# Nanobody variants against bacterial ribosomal protein bS20

The target is the bacterial small ribosomal subunit protein bS20: MARRHKSAMKRMRQEQKRHLRNVSVKSSLKTFAKHVERFVDQKDVSHAETMLRKAMSAFDKAAGKGIIHPNKAARKKAALSRKVHALQRGA

The starting nanobody, numbered sequentially along its chain, is: QVQLQESGGGLVQPGGSLRLSCIASGRTLSLPVTGWFRQVPGKERTFVSGINWRSGNTYYVNSVKGRFTISRDRAKNTVYLQMNSLKPEDTAVYYCAALDKVTSELYWGQGTQVTVSS

A model of the two together, with the target as the first chain:
């Protein structure tokens, strides 16, 4: 019981850490998205473009680490890209 | 070096409400996320809800969305879990947890019992 529980306990602690770490990463993705949207609302093309590049890199990294599904990352990146593109056309 | 202390557990009827508190003390500067886990005897602890300390962004498992609300009070170094519409399956020991981003140390409180019974 003790030796099997020791290995199982280590796996459980790693999973618990992963959950909290993933919450932290997901929070930063929301912040990146909010910043892109804020610059779009302000009609600030230059900062919107710069922040979009940073956001897309962050979504790609999170998807590569398995924190979010690649399809979700693709949908989020596409949505933000459309908003910045619309600003560039209609600014 | 980080201490977490839960309170607010108890016995409540189905449909009732409880508010759990988690007070953090010690070296809390590198704890970006605080969360709640729960454990039923004989099973592993499972994630319930989390909050980013600085941004206030919140996360919930599907089984508690719409019923549980996590919040924080930065002045009191306290995280709350408001639990409404409680069900018998919510019965568990609830633990507050925090992960130190720098050291990767996982801190736990002592747990508080929540019992939902007719």
């Amino acid at each position: 019981m003790a030796r099997r529980h020791k290995s199982a306990m280590k796996r459980m602690r790693q999973e618990q850490k992963r959950h909290l770490r993933n919450v932290s990463v997901k929070s930063s993705l929301k912040t990146f998205a909010k910043h892109v949207e804020r610059f779009v609302d302000q009609k600030d093309v230059s900062h919107a473009e710069t922040m979009l590049r940073k956001a897309m890199s962050a979504f790609d990294k999170a998807a590569g680490k398995g924190i979010i599904h690649p399809n979700k990352a693709a949908r989020k990146k596409a949505a933000l890209s459309r908003k910045v593109h619309a600003l560039q056309r209609g600014a | 070096q980080v201490q977490l202390q839960e309170s607010g557990g108890g016995l409540v009827q189905p449909g009732g409400s409880l508010r759990l508190s988690c007070i953090a003390s010690g070296r809390t500067l590198s704890l970006p996320v605080t969360g709640w886990f729960r454990q039923v005897p004989g099973k592993e602890r499972t994630f319930v809800s989390g909050i980013n300390w600085r941004s206030g962004n919140t996360y919930y498992v599907n089984s508690v969305k719409g019923r549980f609300t996590i919040s924080r009070d930065r002045a009191k170094n306290t995280v709350y879990l408001q639990m409404n519409s409680l069900k018998p399956e919510d019965t568990a020991v609830y633990y507050c947890a925090a992960l130190d981003k720098v050291t990767s140390e996982l801190y736990w409180g002592q747990g508080t019992q929540v019992t939902v019974s007719s």

All structures and binding effects here are computed rather than measured.

## 1. G35→R + S104→N

In silico, G35→R + S104→N should sharply lower affinity relative to the parent, the best design so far and here the starting nanobody. In the parent, G35 in CDR1 grazes target L20, and S104 in CDR3 hydrogen-bonds through its backbone to target K17. The variant cannot be placed reliably, so its contacts are unknown. Arginine may be too bulky and too charged for a spot beside a leucine, but either substitution could be responsible.

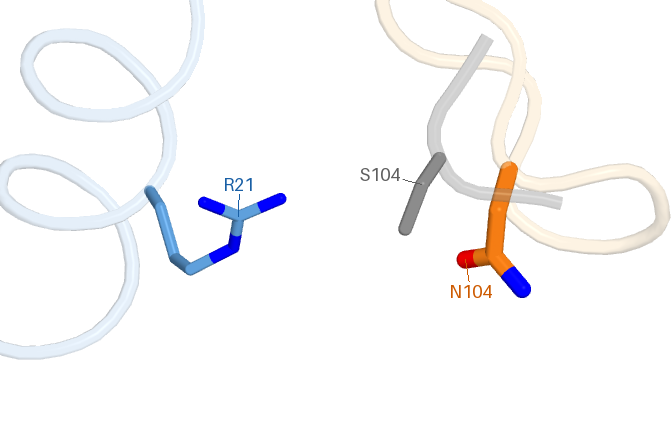
S104→N near target R21, with the variant overlaid on the parent's pose, the old side chain in gray, the new in orange and the target in blue. These views use one predicted model apiece and draw its polar contacts as dashes; the text goes by what most predictions agree on, which may be fewer bonds.

## 2. G35→R + A97→P

With G35→R + A97→P, predicted binding is much looser than the parent's. Binder A97, at the base of CDR3, is another small residue at the edge of target L20, and again no dependable complex emerges. The shared arginine is the natural suspect, although proline removes a backbone NH and could distort the strand leading into the loop.

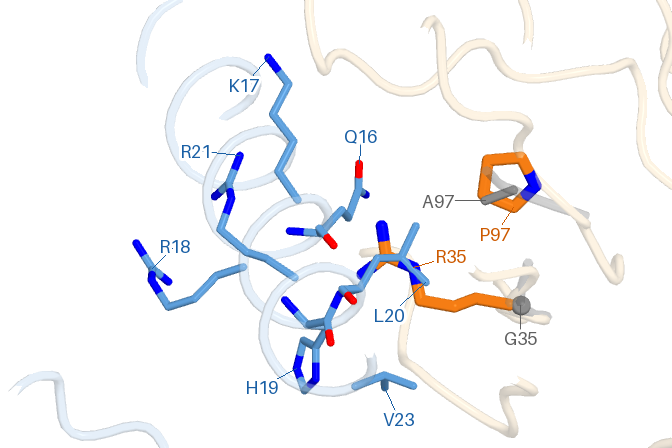
G35→R + A97→P overlaid on the parent's pose, beside target Q16 to R21 and V23.

## 3. V33→R + S104→Q

What V33→R + S104→Q does in the model is reduce binding. The parent's V33, in CDR1, rests against target V23 and S24, while S104 makes its backbone bond to target K17. The variant's position is uncertain, so I can only infer that replacing a compact hydrophobic group with a long cation suits this lysine- and arginine-rich helix poorly. The glutamine may also contribute.

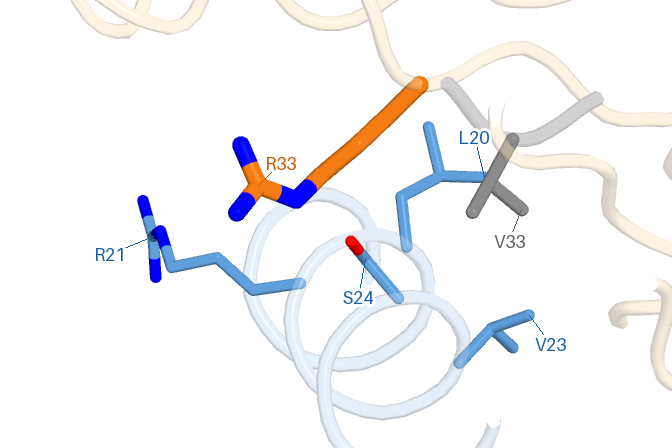
V33→R with target L20, R21, V23 and S24.

## 4. G35→S + Y59→Q

Computationally, G35→S + Y59→Q should lower affinity. Y59, in the parent's CDR2, lies across target V23, K26, S27 and K30 and hydrogen-bonds to the backbone of K26 and S27. Glutamine can form hydrogen bonds but lacks the ring's broad surface, and serine adds a polar group near target L20. Without a trustworthy model of the complex, neither explanation can be checked.

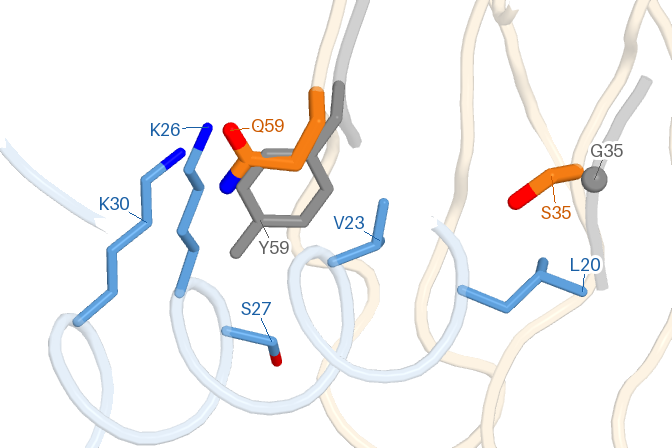
G35→S + Y59→Q with target L20, V23, K26, S27 and K30.

## 5. P32→I + L99→F

The P32→I + L99→F variant is predicted to bind more loosely than the parent. Binder P32 in CDR1 has no consistent contact, whereas L99 in CDR3 nestles among target K17, L20 and R21. The substitutions keep both sites nonpolar but add bulk, and isoleucine also lifts proline's restraint on the loop. No convincing pose results, leaving the cause open.

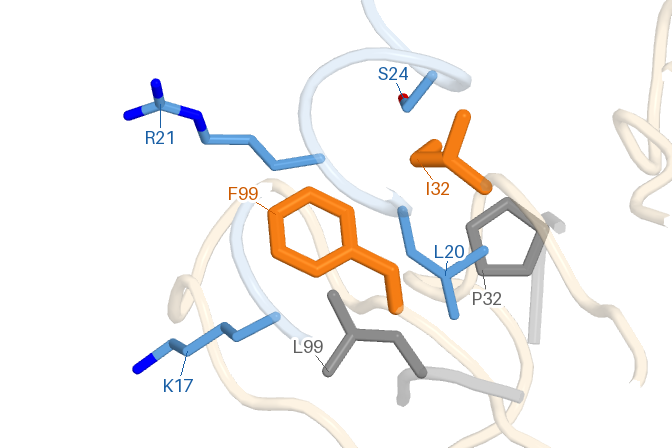
P32→I + L99→F with target K17, L20, R21 and S24.

## 6. L99→F + S104→V

The modelled effect of L99→F + S104→V is a large loss of binding. Both CDR3 positions meet target K17 in the parent, and the variant has no reliable placement. Valine could in principle retain the backbone bond at 104, but its branched, nonpolar side chain may sit badly near the charged tips of target K17 and R21. Its effect cannot be separated from the phenylalanine's.

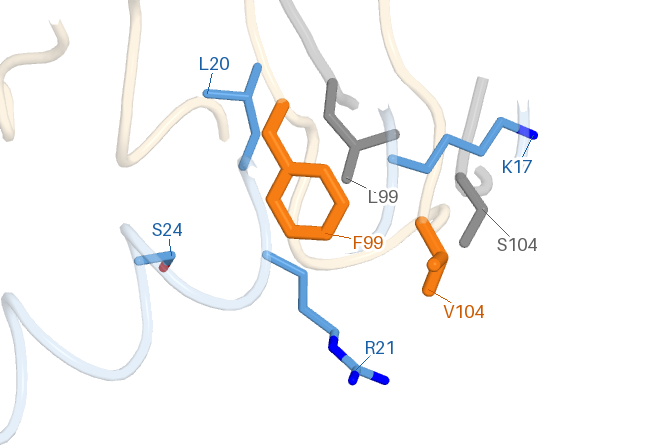
L99→F + S104→V with target K17, L20, R21 and S24.

## 7. T34→V + N52→D

In silico, T34→V + N52→D should greatly raise affinity, and this variant becomes the parent. In CDR2, D52 touches and hydrogen-bonds to target S27 just as the asparagine did. In CDR1, V34 brushes target L20, where threonine had no steady contact, and binder K101 gains a hydrogen bond to target S24.

These are modest changes for so large a predicted gain. Both substitutions nearly preserve side-chain shape, so I would infer that the negative charge complements the basic target, that valine settles CDR1, or both.

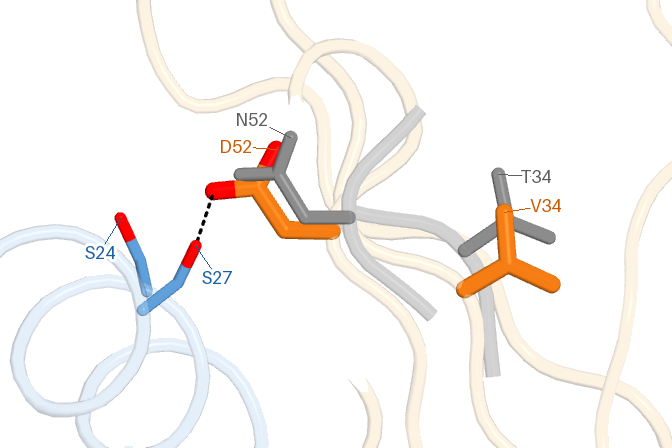
T34→V + N52→D with target S24 and S27.

## 8. S55→K + A97→Y

With S55→K + A97→Y, expected binding is far looser than the new parent's. S55 in CDR2 hydrogen-bonds to target S27, and A97 only skims target L20. The variant yields no credible complex. Lysine may forfeit a short-range bond while bringing positive charge toward a positive surface, and tyrosine may not fit where alanine did.

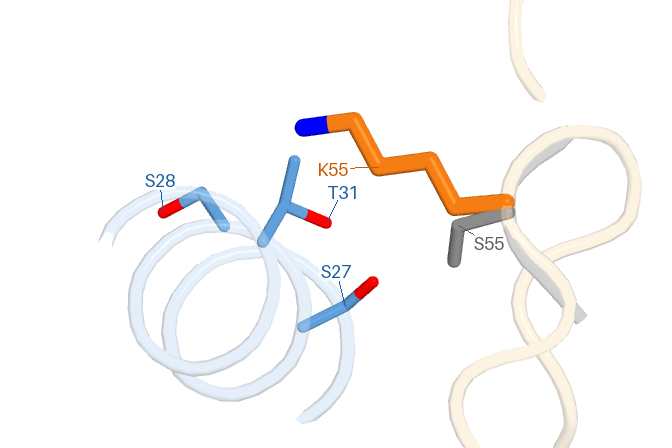
S55→K overlaid on the parent's pose, near target S27, S28 and T31.

## 9. V33→P + N57→D

What V33→P + N57→D does is leave predicted binding about as it was, so the parent stays. Proline keeps valine's contacts with target L20, V23 and S24, suggesting that another compact nonpolar residue can serve here.

In CDR2, D57 still touches and hydrogen-bonds to target S27, but gives up asparagine's bonds to the S27 backbone, T31 and K34, and its contact with K30. Binder T58 loses its backbone bond to target K30, while L99 picks up target K17. The added negative charge may offset the losses, though it forms no salt bridge here.

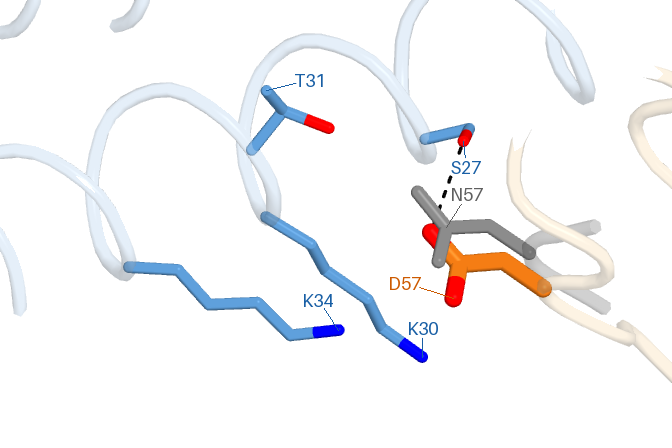
N57→D with target S27, K30, T31 and K34.

## 10. A98→F + K101→Y

By calculation, A98→F + K101→Y should lower affinity. Both sit in CDR3, where F98, for all its size, makes only the glancing contact with target L20 that alanine did. Y101 trades lysine's hydrogen bond to target S24 for one to the L20 backbone, and leans on R21 and S24. Binder L99 gains target K17, but V33 loses target L20. The rings may disturb neighbouring packing, although the contacts do not clearly explain the decline.

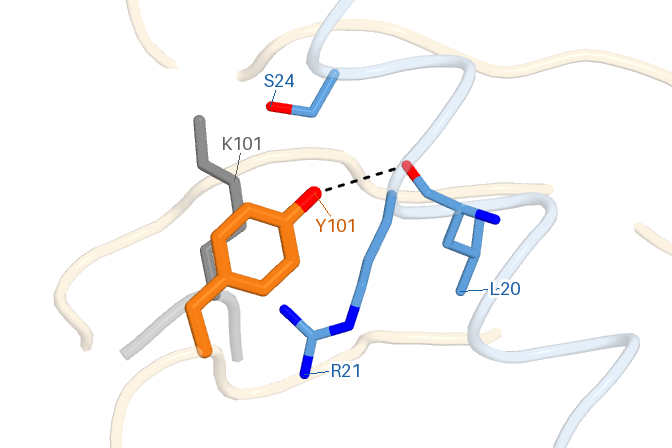
K101→Y with target L20, R21 and S24.

## 11. G50→S + K101→L

The G50→S + K101→L variant is probably indistinguishable from the parent in computed affinity, and is not kept. In CDR2, serine adds a faint contact with target L20 to glycine's with V23. L101 leaves target S24 for R21, touching it and bonding to it through the binder backbone.

Binder F47 gains target L20 and D52 gains a hydrogen bond to target S24, but V33 loses its hold on target L20, V23 and S24. This looks like an even exchange, and suggests that lysine is not essential at 101.

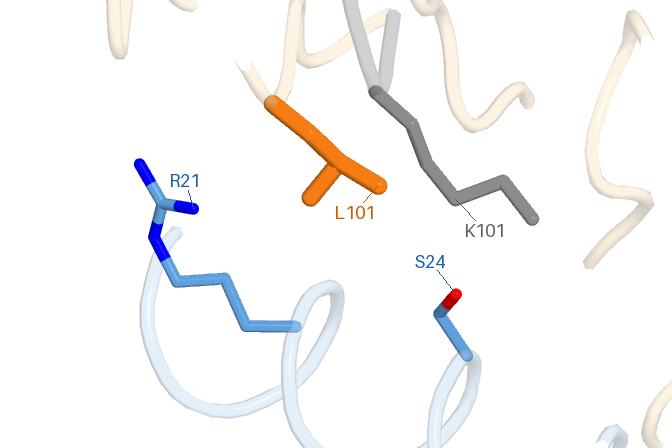
K101→L with target R21 and S24.

## 12. Y59→H + L99→S

In the model, Y59→H + L99→S reduces binding. Histidine still covers target V23, K26, S27 and K30, but lacks tyrosine's hydrogen bonds to the target backbone. Serine scarcely reaches target L20, whereas leucine lay against both L20 and R21. Binder V33 also loses target L20, and K101 its bond to target S24. Both side chains seem too short to do their predecessors' jobs, though their shares of the loss are unknown.

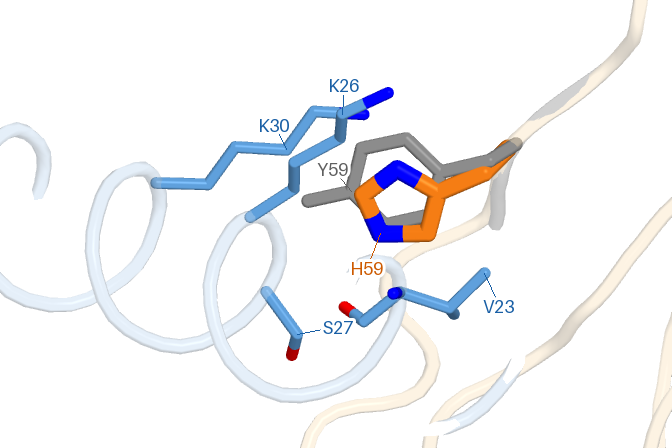
Y59→H with target V23, K26, S27 and K30.

## 13. I51→P + D52→E

In silico, I51→P + D52→E should lower affinity considerably. P51 meets target V23, S24 and S27, where isoleucine only grazed V23, but E52 loses aspartate's bond to S27 and finds no steady partner.

The surrounding contacts shift too. Binder W53 reaches target S24, N57 exchanges a hydrogen bond to target S27 for one made through its own backbone, and V33 and T58 lose target V23 and K30, respectively. Since the charge is unchanged, geometry is the likely problem: glutamate's extra length, proline's effect on CDR2, or both.

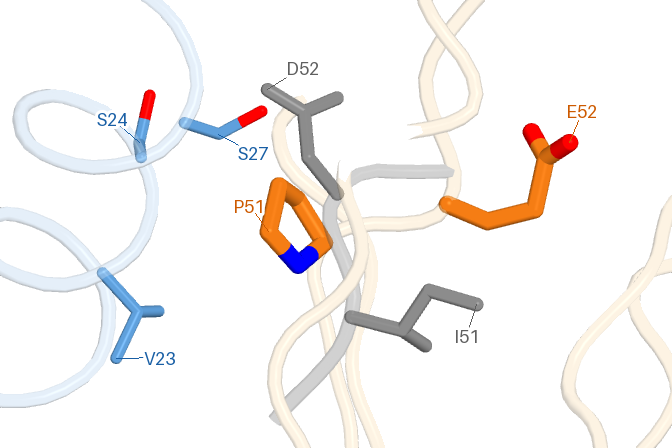
I51→P + D52→E with target V23, S24 and S27.

## 14. T58→G + S104→D

With T58→G + S104→D, predicted binding is tighter, and the variant is carried forward. Binder S104 was hydrogen-bonding to target R21 as well as making its backbone bond to K17. Aspartate keeps that backbone bond and forms salt bridges with both residues, while binder L99 gains contact with target K17.

In CDR2, G58 loses threonine's backbone bond to target K30, N57 lets go of target T31 and K34, and Y59 comes away from K30. The salt bridges plausibly outweigh these losses, and charge pairing would offer something that asparagine, glutamine and valine at 104 could not. Still, no variant isolates the aspartate.

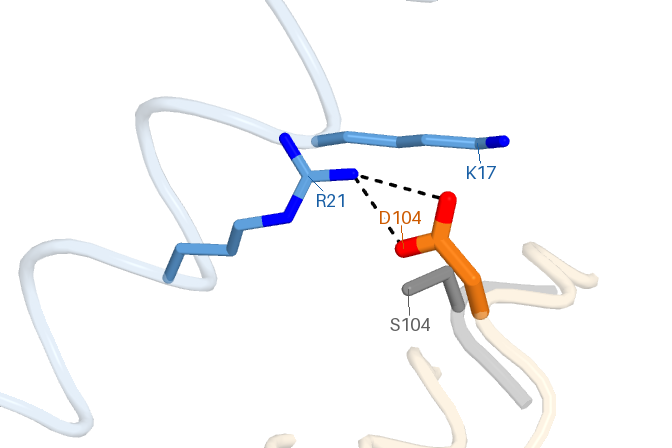
S104→D with target K17 and R21.

## 15. Y59→E + L99→F

What Y59→E + L99→F does is leave modelled binding essentially unchanged, so the parent is retained. Glutamate keeps contact with target V23 and K26, loses S27 and the bonds to the target backbone, and gains a salt bridge with K30. That may be compensation that glutamine and histidine could not provide.

F99 adds target R21 to leucine's contacts with K17 and L20, so the ring can be accommodated, at least in this background. Binder N57 regains bonds to target T31 and K34, and the G58 backbone bonds to target K30.

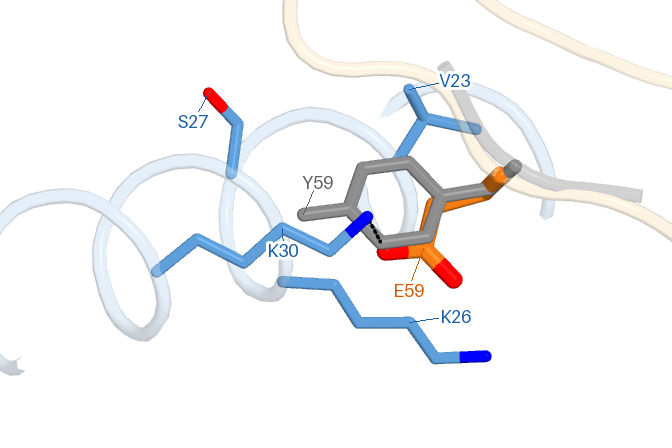
Y59→E with target V23, K26, S27 and K30.

## 16. P32→L + N57→D

Computationally, P32→L + N57→D should raise affinity, and both substitutions are kept. L32 reaches target S24, where proline had no lasting contact. D57 loses asparagine's bond to the target S27 backbone, but still touches and hydrogen-bonds to that residue and now forms a salt bridge with K30. Binder E44 loses target M12, and K101 its bond to target S24.

The same aspartate made no salt bridge in variant 9, so its value may depend on its neighbours, perhaps including G58. The leucine could equally account for the gain.

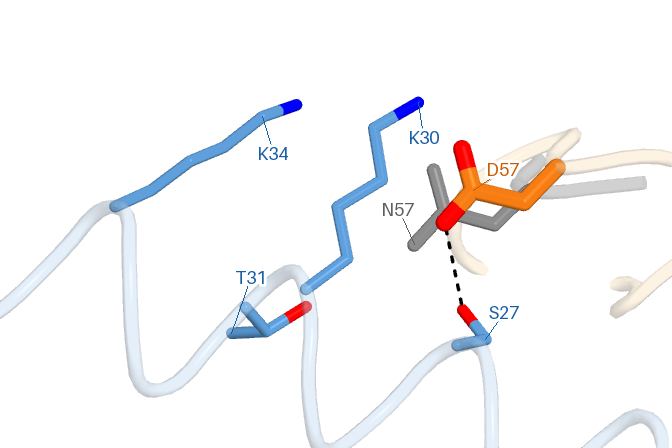
N57→D with target S27, K30, T31 and K34.

## What the target wants from a binder

Variant 16 is the best design overall, with a confidently modelled interface and much stronger predicted binding than the starting nanobody. It carries P32→L, T34→V, N52→D, N57→D, T58→G and S104→D.

Its sequence is: QVQLQESGGGLVQPGGSLRLSCIASGRTLSLLVVGWFRQVPGKERTFVSGIDWRSGDGYYVNSVKGRFTISRDRAKNTVYLQMNSLKPEDTAVYYCAALDKVTDELYWGQGTQVTVSS

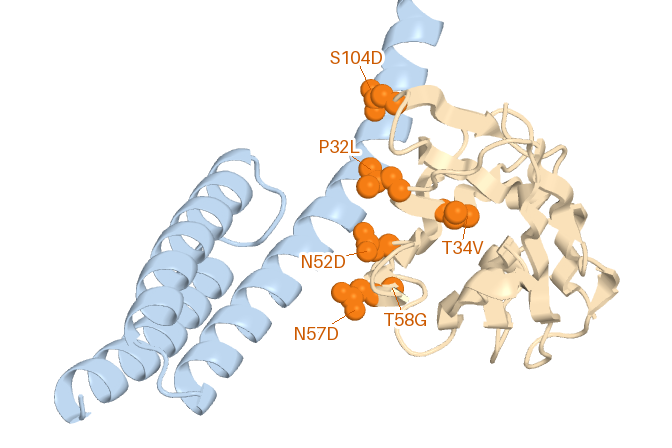
The final complex, with the target in pale blue, the binder in pale orange and the side chains that differ from the start as orange spheres.

The predictions favor a nonpolar centre flanked by acidic side chains. Around target L20 and V23, that means a compact residue at binder position 33, a leucine-sized or larger hydrophobe at 99, and the framework rings F37 and F47, which were never varied. Binder L32, L106 and W108 extend the contact to target S24, K17 and Q16, respectively.

On the flanks, they favor aspartate at binder 104 for target K17 and R21, and at 57 for target K30. Target S27 is served by short hydrogen-bonding side chains at binder 52, 55 and 57. Position 59 appears to need tyrosine's surface and hydrogen bonding, or else glutamate's salt bridge.

They disfavor new positive charges at binder 33, 35 and 55, bulky residues at 35, 97 and 98, serine at 99, and proline at 51 together with glutamate at 52. Because every substitution was tested in a pair, these preferences for individual positions remain inferences.